Reading a nanobody interface on a MerR family regulator

The surface in question is a mostly helical face of a MerR family transcriptional regulator from Rhodococcus, where hydrophobic side chains lie among arginines and a loop runs alongside. Our sequence may represent just one domain of the protein. A nanobody, the binder, covers this face.

The target: MRIGSLADAAGTTPRTVRHYHRLGLLGEPRRLSNGYREYTIDDVVRLMRIRWLADAGMPLGAIAAALDRSAPDGERRGRPI

The starting nanobody: QVQLQESGGGLVQAGGSLRLSCAASGSISSFGMLDWDRQAPGKQRELVATILKSGTTVYADSVKGRFTISRDNAKNTVYLQMNSLKPEDTAVYYCNAQGLSSSGELLDYWGQGTQVTVSS

Predicted structure:
Amino acid sequence: MRIGSLADAAGTTPRTVRHYHRLGLLGEPRRLSNGYREYTIDDVVRLMRIRWLADAGMPLGAIAAALDRSAPDGERRGRPI
Amino acid sequence: QVQLQESGGGLVQAGGSLRLSCAASGSISSFGMLDWDRQAPGKQRELVATILKSGTTVYADSVKGRFTISRDNAKNTVYLQMNSLKPEDTAVYYCNAQGLSSSGELLDYWGQGTQVTVSS
């Protein structure tokens, strides 16, 4: 999905998504041959987690470390394969 | 400490339906996110569906329109209604809950999984 669809799914804007990329809260997605970012459901869920934590009062600077610390193997969500 | 236990898995014919349940040992009303993931043999674990505390839901494209995530805070239970099942849905299904501790730490709980097998 493209950045506009990602932002809509998470109740935010493409500007906010780009801001989160600059802060390192969102990892760089792969790009299509035309240069557009391609987002997955994992990106939607991460964006929704960032917004949930921000709404709960967690500073943006702390959110990336908190989300990455909860992943046991750092590269995979939840239990390792 | 919260424990999650999945149930409702089993063997079903293609086109059939199953309802998975994830019972929590404590209150789920404060959890910000509740997920269902699955892992097929020889494949990486993938996200299937997410429900936020707000009630917003997100689905993987492969299950959209067939699966429905829901929560019942009074029963401390998360559900996955799976309709129009396909052999490709065969996997172990896991529930996940994320919340914040009183000290502001992210809490991440996983169930042990329930097997779903869809025969052709």

Numbering is sequential along each chain and follows no antibody scheme. All structures and outcomes here come from comparing computed models, and none is measured. Each step changes the current lead, the best binder so far, and is judged against it.

Q: Step 1 combines p.Lys53Arg and p.Thr56Ile in CDR2. Lys53 has no steady partner, while Thr56 rests on target Met48. Would this variant bind more weakly or more strongly?

A: Probably neither; the predictions are roughly equal. The variant cannot be placed reliably, so its contacts are unknown.

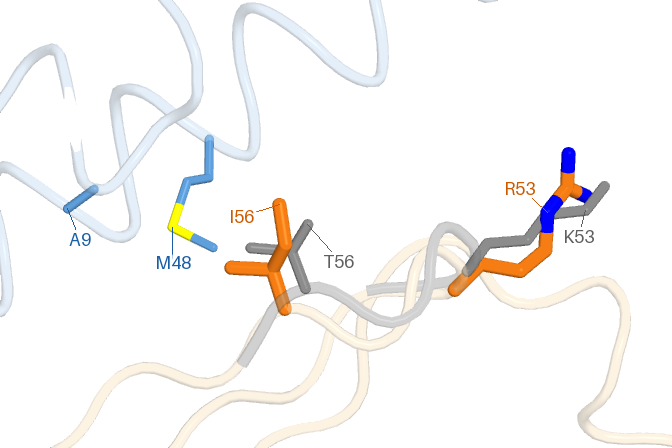
Changes p.Thr56Ile and p.Lys53Arg near target Ala9 and Met48, with old side chains gray, new ones orange and target residues blue. Here and below, any dashes link polar atoms that lie close in one sampled model; some don't hold up in repeat predictions, and the text doesn't count them.

Q: Step 2 pairs p.Gly32Ser in CDR1 with p.Gln98Val in CDR3. Gly32 grazes target Trp52; Gln98 hydrogen-bonds to target Arg49 and packs against both residues. Does the pair help or hurt?

A: It hurts predicted binding. No dependable pose emerges. Valine's side chain cannot hydrogen-bond, which may matter, but either change could be responsible.

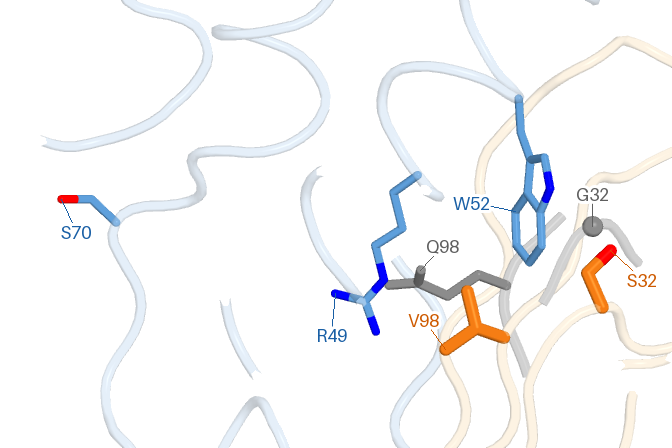
Changes p.Gln98Val and p.Gly32Ser near target Arg49 and Trp52.

Q: Step 3 makes p.Gln98Ile and p.Leu106Asn in CDR3. Gln98 has its bond to target Arg49, and Leu106 lies against target Trp52, Leu67 and Ser70. Does the variant hold on more tightly?

A: Seemingly not; its predicted grip loosens. The pose is again uncertain. Losing a polar partner for arginine or a hydrophobic contact could each explain it.

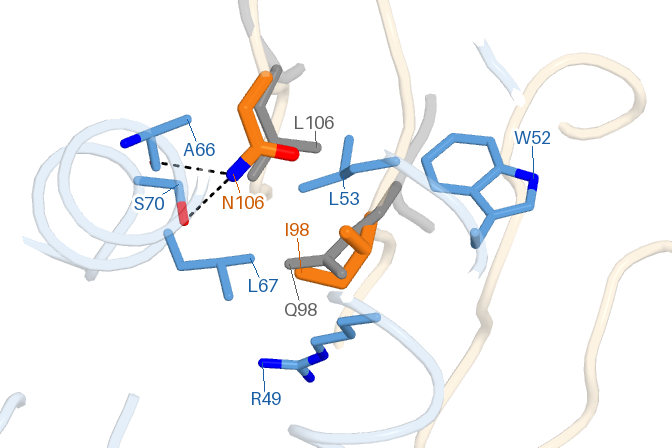
Changes p.Leu106Asn and p.Gln98Ile near target Arg49, Trp52 and Leu67.

Q: Step 4 tries p.Thr56Arg and p.Tyr59Trp in CDR2, where Thr56 meets target Met48 and Tyr59 brushes target Ile41. True or false: these would cost some binding.

A: False; predicted binding is retained. Without a trustworthy pose, we cannot say where the larger side chains go.

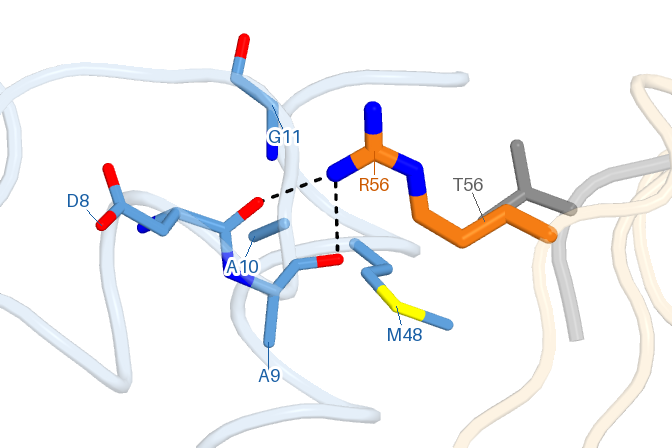
Change p.Thr56Arg near target Ala9 and Met48.

Q: Step 5 takes p.Lys53Arg alone, at a position with no lasting target contact. Weaker or stronger?

A: Probably neither, by prediction. Arginine finds no regular partner either, so the swap seems to preserve a charge outside the interface.

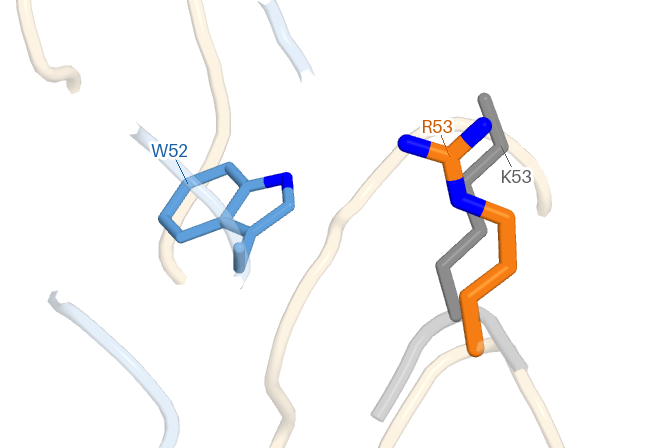
Change p.Lys53Arg near target Trp52.

Q: Step 6 brings p.Gly99Thr to CDR3, where glycine just reaches target Trp52. Does it help or hurt?

A: Neither, in the model. Threonine also only skims Trp52, so its extra atoms apparently add little packing.

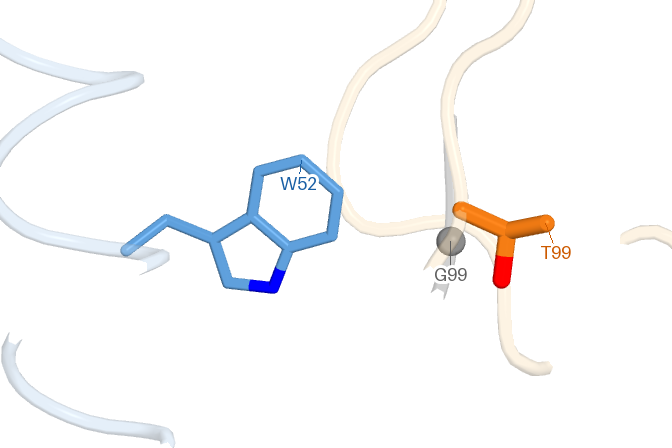
Change p.Gly99Thr beside target Trp52.

Q: Step 7 joins p.Gly99Ala with p.Asp108Phe in CDR3. Gly99 grazes target Trp52, and Asp108 leans on target Ser70. Is the hold tighter?

A: Seemingly not; the predicted grip stays similar. Ala99 remains peripheral. Phe108 spreads over target Ser70, Ala71 and Pro72, and binder Leu106 gains target Leu53, but binder Asn96 and Trp110 lose hold of target Arg77. Gains and losses may cancel.

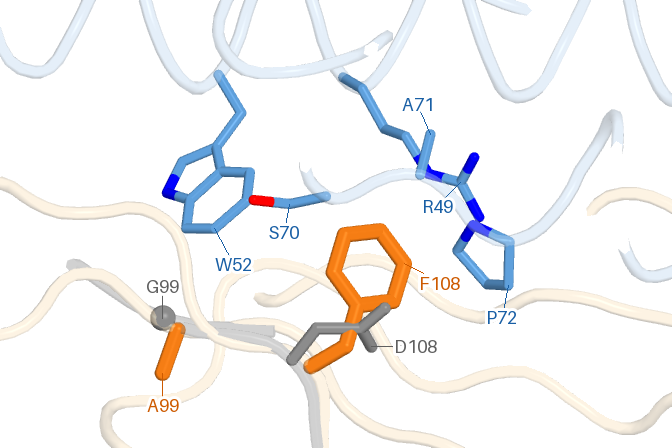
Changes p.Asp108Phe and p.Gly99Ala near target Trp52, Ser70, Ala71 and Pro72.

Q: Step 8 makes p.Asp35Gly in CDR1 and p.Gly99Lys. Asp35 forms salt bridges with target Arg49 and Arg77; Gly99 skims target Trp52. True or false: binding would suffer.

A: False; the model retains it. The pose shifts, Gly35 has no steady contact, Lys99 hardly meets Trp52, and binder Asn96 loses its hydrogen bond to Arg77. These polar links may be worth little, since pairing charges means giving up favorable contact with water.

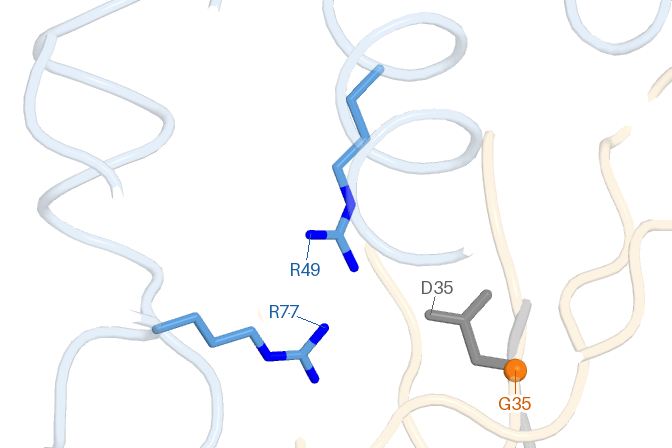
Change p.Asp35Gly near target Arg49 and Arg77.

Q: Step 9 combines p.Thr50Val in CDR2 with p.Leu106Asp. Thr50 sits against target Val45, and Leu106 against target Trp52, Leu67 and Ser70. Weaker or stronger?

A: Stronger, the model predicts, and both changes enter the current lead. Val50 packs against target Ile41, while Asp106 has no steady partner. Binder Leu47 gains target Asp42, Thr56 gains target Ala9, and binder Asp61 approaches the like-charged target Glu38. Binder Asp35, Val58 and Asn96 lose their respective links to target Arg49, Met48 and Arg77. Replacing threonine's hydroxyl with a methyl plausibly suits this hydrophobic patch, though neither change is tested alone.

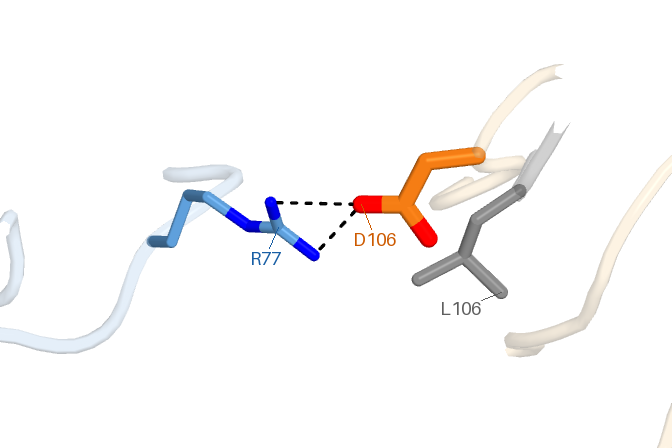
Change p.Leu106Asp with target Arg77, the old binder laid onto the new pose.

Q: Step 10 tries p.Leu52Ile in CDR2 and p.Gly104Leu in CDR3. Leu52 rests on target Met48; Gly104 has no regular contact. Do they help or hurt?

A: They help predicted binding, and both are carried forward. Ile52 keeps Met48, and Leu104 lightly touches target Ala56 and Met58. A better-fitting branch or a wider hydrophobic rim could be the reason; the contacts do not settle it.

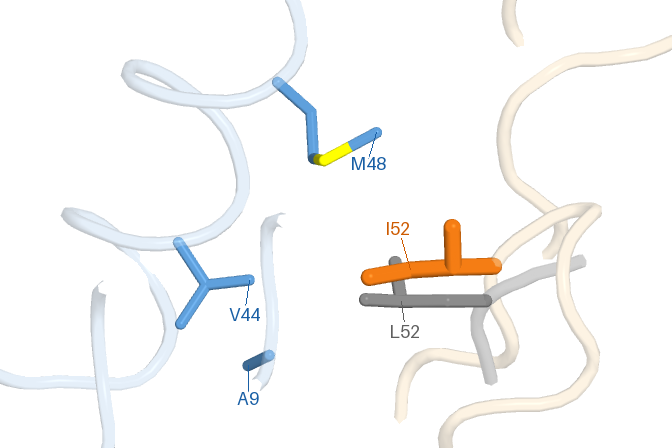
Change p.Leu52Ile near target Ala9, Val44 and Met48.

Q: Step 11 is p.Asp106Leu. In the current lead, Asp106 now forms a salt bridge with target Arg49. Does leucine hold on more tightly?

A: Seemingly yes; predicted binding improves, and this becomes the current lead. Leu106 nestles among target Arg49, Trp52, Leu53, Leu67 and Ser70. Covering this largely nonpolar site appears to be worth more than the salt bridge. That also hints that valine supplied the gain in step 9, although the background has since changed.

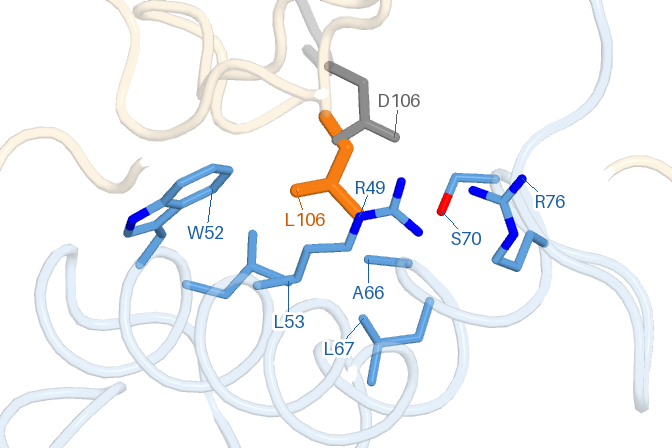
Change p.Asp106Leu among target Arg49, Trp52, Leu53, Leu67 and Ser70.

Q: Step 12 pairs p.Ile52Leu with p.Gln98His. Ile52 contacts target Met48; Gln98 hydrogen-bonds to target Arg49 and lies against target Trp52. True or false: this would cost binding.

A: True; binding is lost in the prediction. Yet both replacements keep those same partners, so the contacts explain neither the loss nor which change causes it.

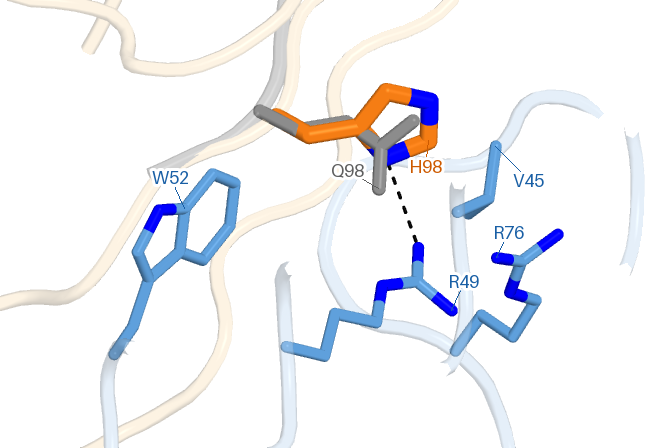
Change p.Gln98His near target Arg49 and Trp52.

Q: Step 13 makes p.Gly32Thr and, in CDR2, p.Val58Ala. Gly32 brushes target Trp52, while Val58 packs against target Ile41 and Val44. Weaker or stronger?

A: Much weaker, the model predicts. Thr32 gains packing and a hydrogen bond with Trp52, but Ala58 scarcely reaches its two partners. Lost hydrophobic cover is a plausible cause. So is losing glycine's backbone freedom, since step 2 also replaces Gly32 and declines.

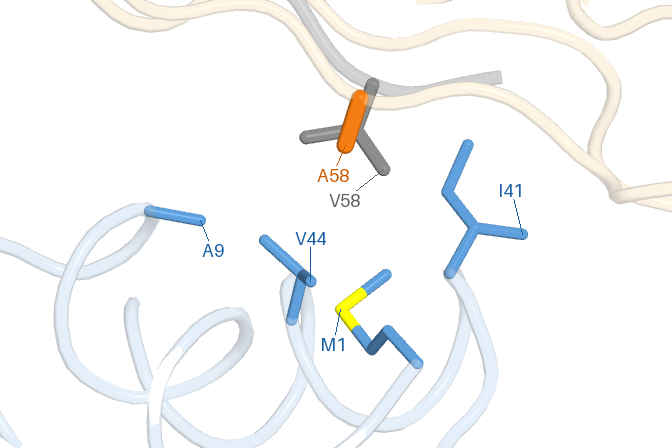
Change p.Val58Ala near target Ile41 and Val44.

Q: Step 14 combines p.Tyr59Asp and p.Asp108Pro. Tyr59 grazes target Ile41, and Asp108 by now has a salt bridge to target Arg49. Help or hurt?

A: They hurt the modelled binding. Asp59 still only grazes Ile41, and Pro108 has no steady contact. The missing bridge, proline's constraint on the backbone or the new charge at 59 might each contribute.

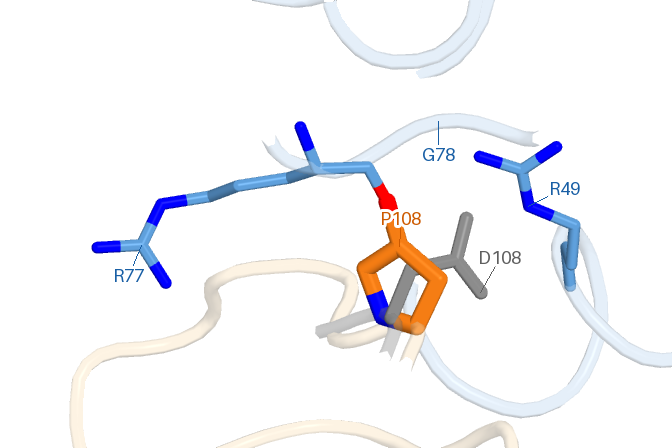
Change p.Asp108Pro near target Arg49 and Arg77.

Q: Step 15 tries p.Tyr59Phe and p.Gly99Ala, at residues that lightly touch target Ile41 and Trp52 respectively. Is the hold tighter?

A: Seemingly not; the computed grip is similar. Both contacts stay faint, suggesting peripheral positions. Elsewhere, binder Tyr94 picks up target Pro80 and binder Leu106 lets go of target Leu53.

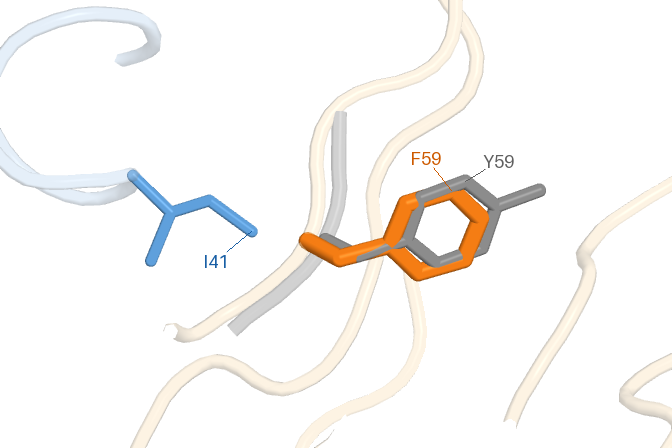
Change p.Tyr59Phe beside target Ile41.

Q: Step 16 isolates p.Gly99Ala, at the edge of target Trp52. True or false: it would cost binding.

A: False; binding is expected to hold. Ala99 hardly touches the ring, and binder Leu106 again loses target Leu53. Every substitution tried at 99 stays marginal, which probably explains the tolerance.

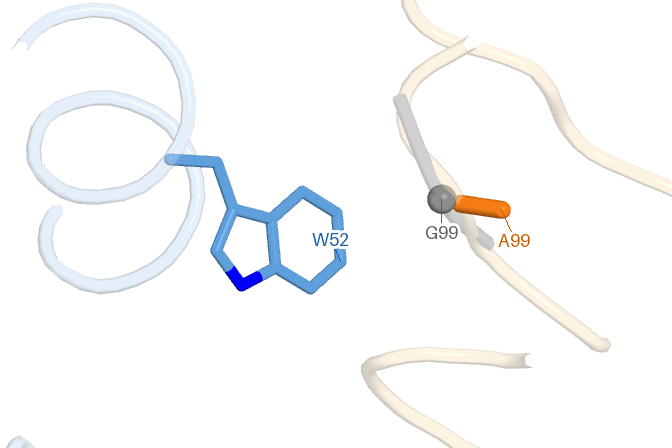
Change p.Gly99Ala beside target Trp52.

Q: Step 17 joins p.Tyr59Phe, next to target Ile41, with p.Asp108Ser, replacing a salt-bridge partner of target Arg49. Weaker or stronger?

A: Probably neither; the predictions are about level. Phe59 skims Ile41, and Ser108 merely brushes target Pro72. The bridge thus looks dispensable, and its loss alone is unlikely to explain step 14.

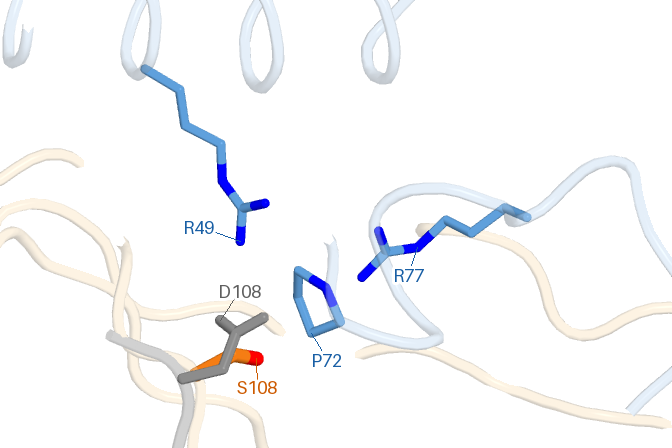
Change p.Asp108Ser near target Arg49 and Pro72.

Q: Step 18 is p.Leu106Ile, where leucine contacts target Arg49, Trp52, Leu53, Leu67 and Ser70. Does it help or hurt?

A: Neither, as modelled. Isoleucine keeps all those partners except Ser70. The site seems to care more about hydrophobic bulk than about where the side chain branches.

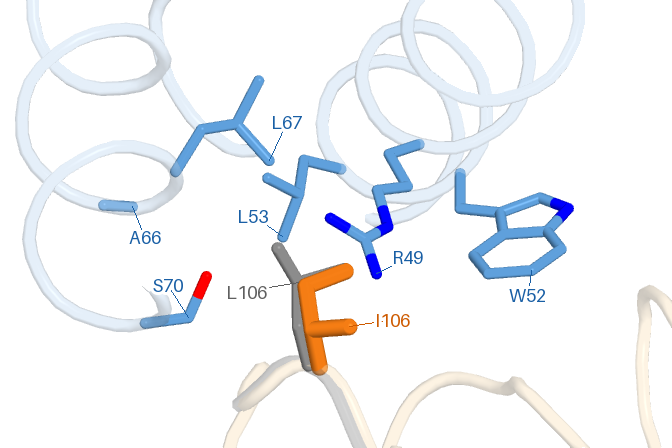
Change p.Leu106Ile among target Arg49, Trp52, Leu53 and Leu67.

Q: Step 19 combines p.Gln98His and p.Asp108Pro. Gln98 hydrogen-bonds to target Arg49 and rests on target Trp52; Asp108 bridges to the same arginine. Is the hold tighter?

A: Seemingly not; the predicted grip loosens greatly. His98 keeps both contacts, while Pro108 only just reaches Arg49. Each change appears in an earlier losing pair, so their costs may add up, though neither is isolated.

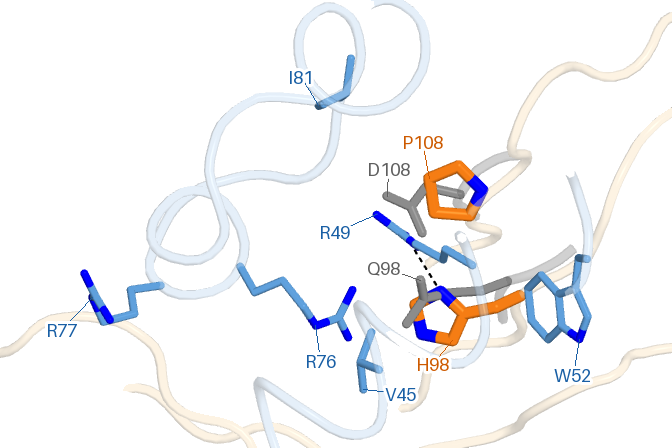
Changes p.Gln98His and p.Asp108Pro near target Arg49 and Trp52.

The best design overall is the lead from step 11. It carries p.Thr50Val, p.Leu52Ile and p.Gly104Leu, with Leu106 restored. Its modelled interface is confident, and it is predicted to bind far better than the start.

Its sequence: QVQLQESGGGLVQAGGSLRLSCAASGSISSFGMLDWDRQAPGKQRELVAVIIKSGTTVYADSVKGRFTISRDNAKNTVYLQMNSLKPEDTAVYYCNAQGLSSSLELLDYWGQGTQVTVSS

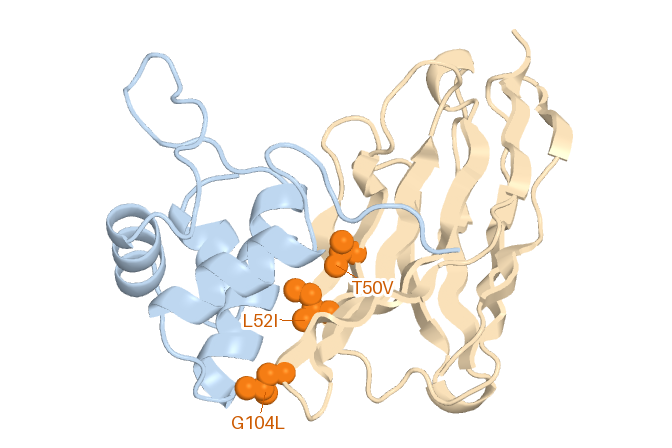
The whole final complex, with the target pale blue, the binder pale orange and side chains that differ from the start as orange spheres.

What does this target want? The predictions favor hydrophobic cover of two neighboring patches. On the first, binder Leu47, Val50, Ile52 and Val58 spread across target Ile41, Val44, Val45 and Met48. On the second, binder Leu100 and Leu106 meet target Trp52 and Leu53, with Leu106 also reaching target Leu67. Binder Met33 spans the two, Leu104 rests on target Met58 at the rim, and Trp110 lies against target Arg77. Leucine or isoleucine suits position 106 in the models, while aspartate does less well despite its salt bridge.

Among polar residues, the predictions favor keeping binder Gln98 for target Arg49, since every variant replacing it falls back, albeit always with a second change. The salt bridges from binder Asp35 and Asp108 appear expendable, and binder positions 53 and 99 tolerate what is tried without gaining. With the same caution about paired changes, the predictions argue against proline at 108, aspartate at 59, shrinking Val58 and enlarging Gly32.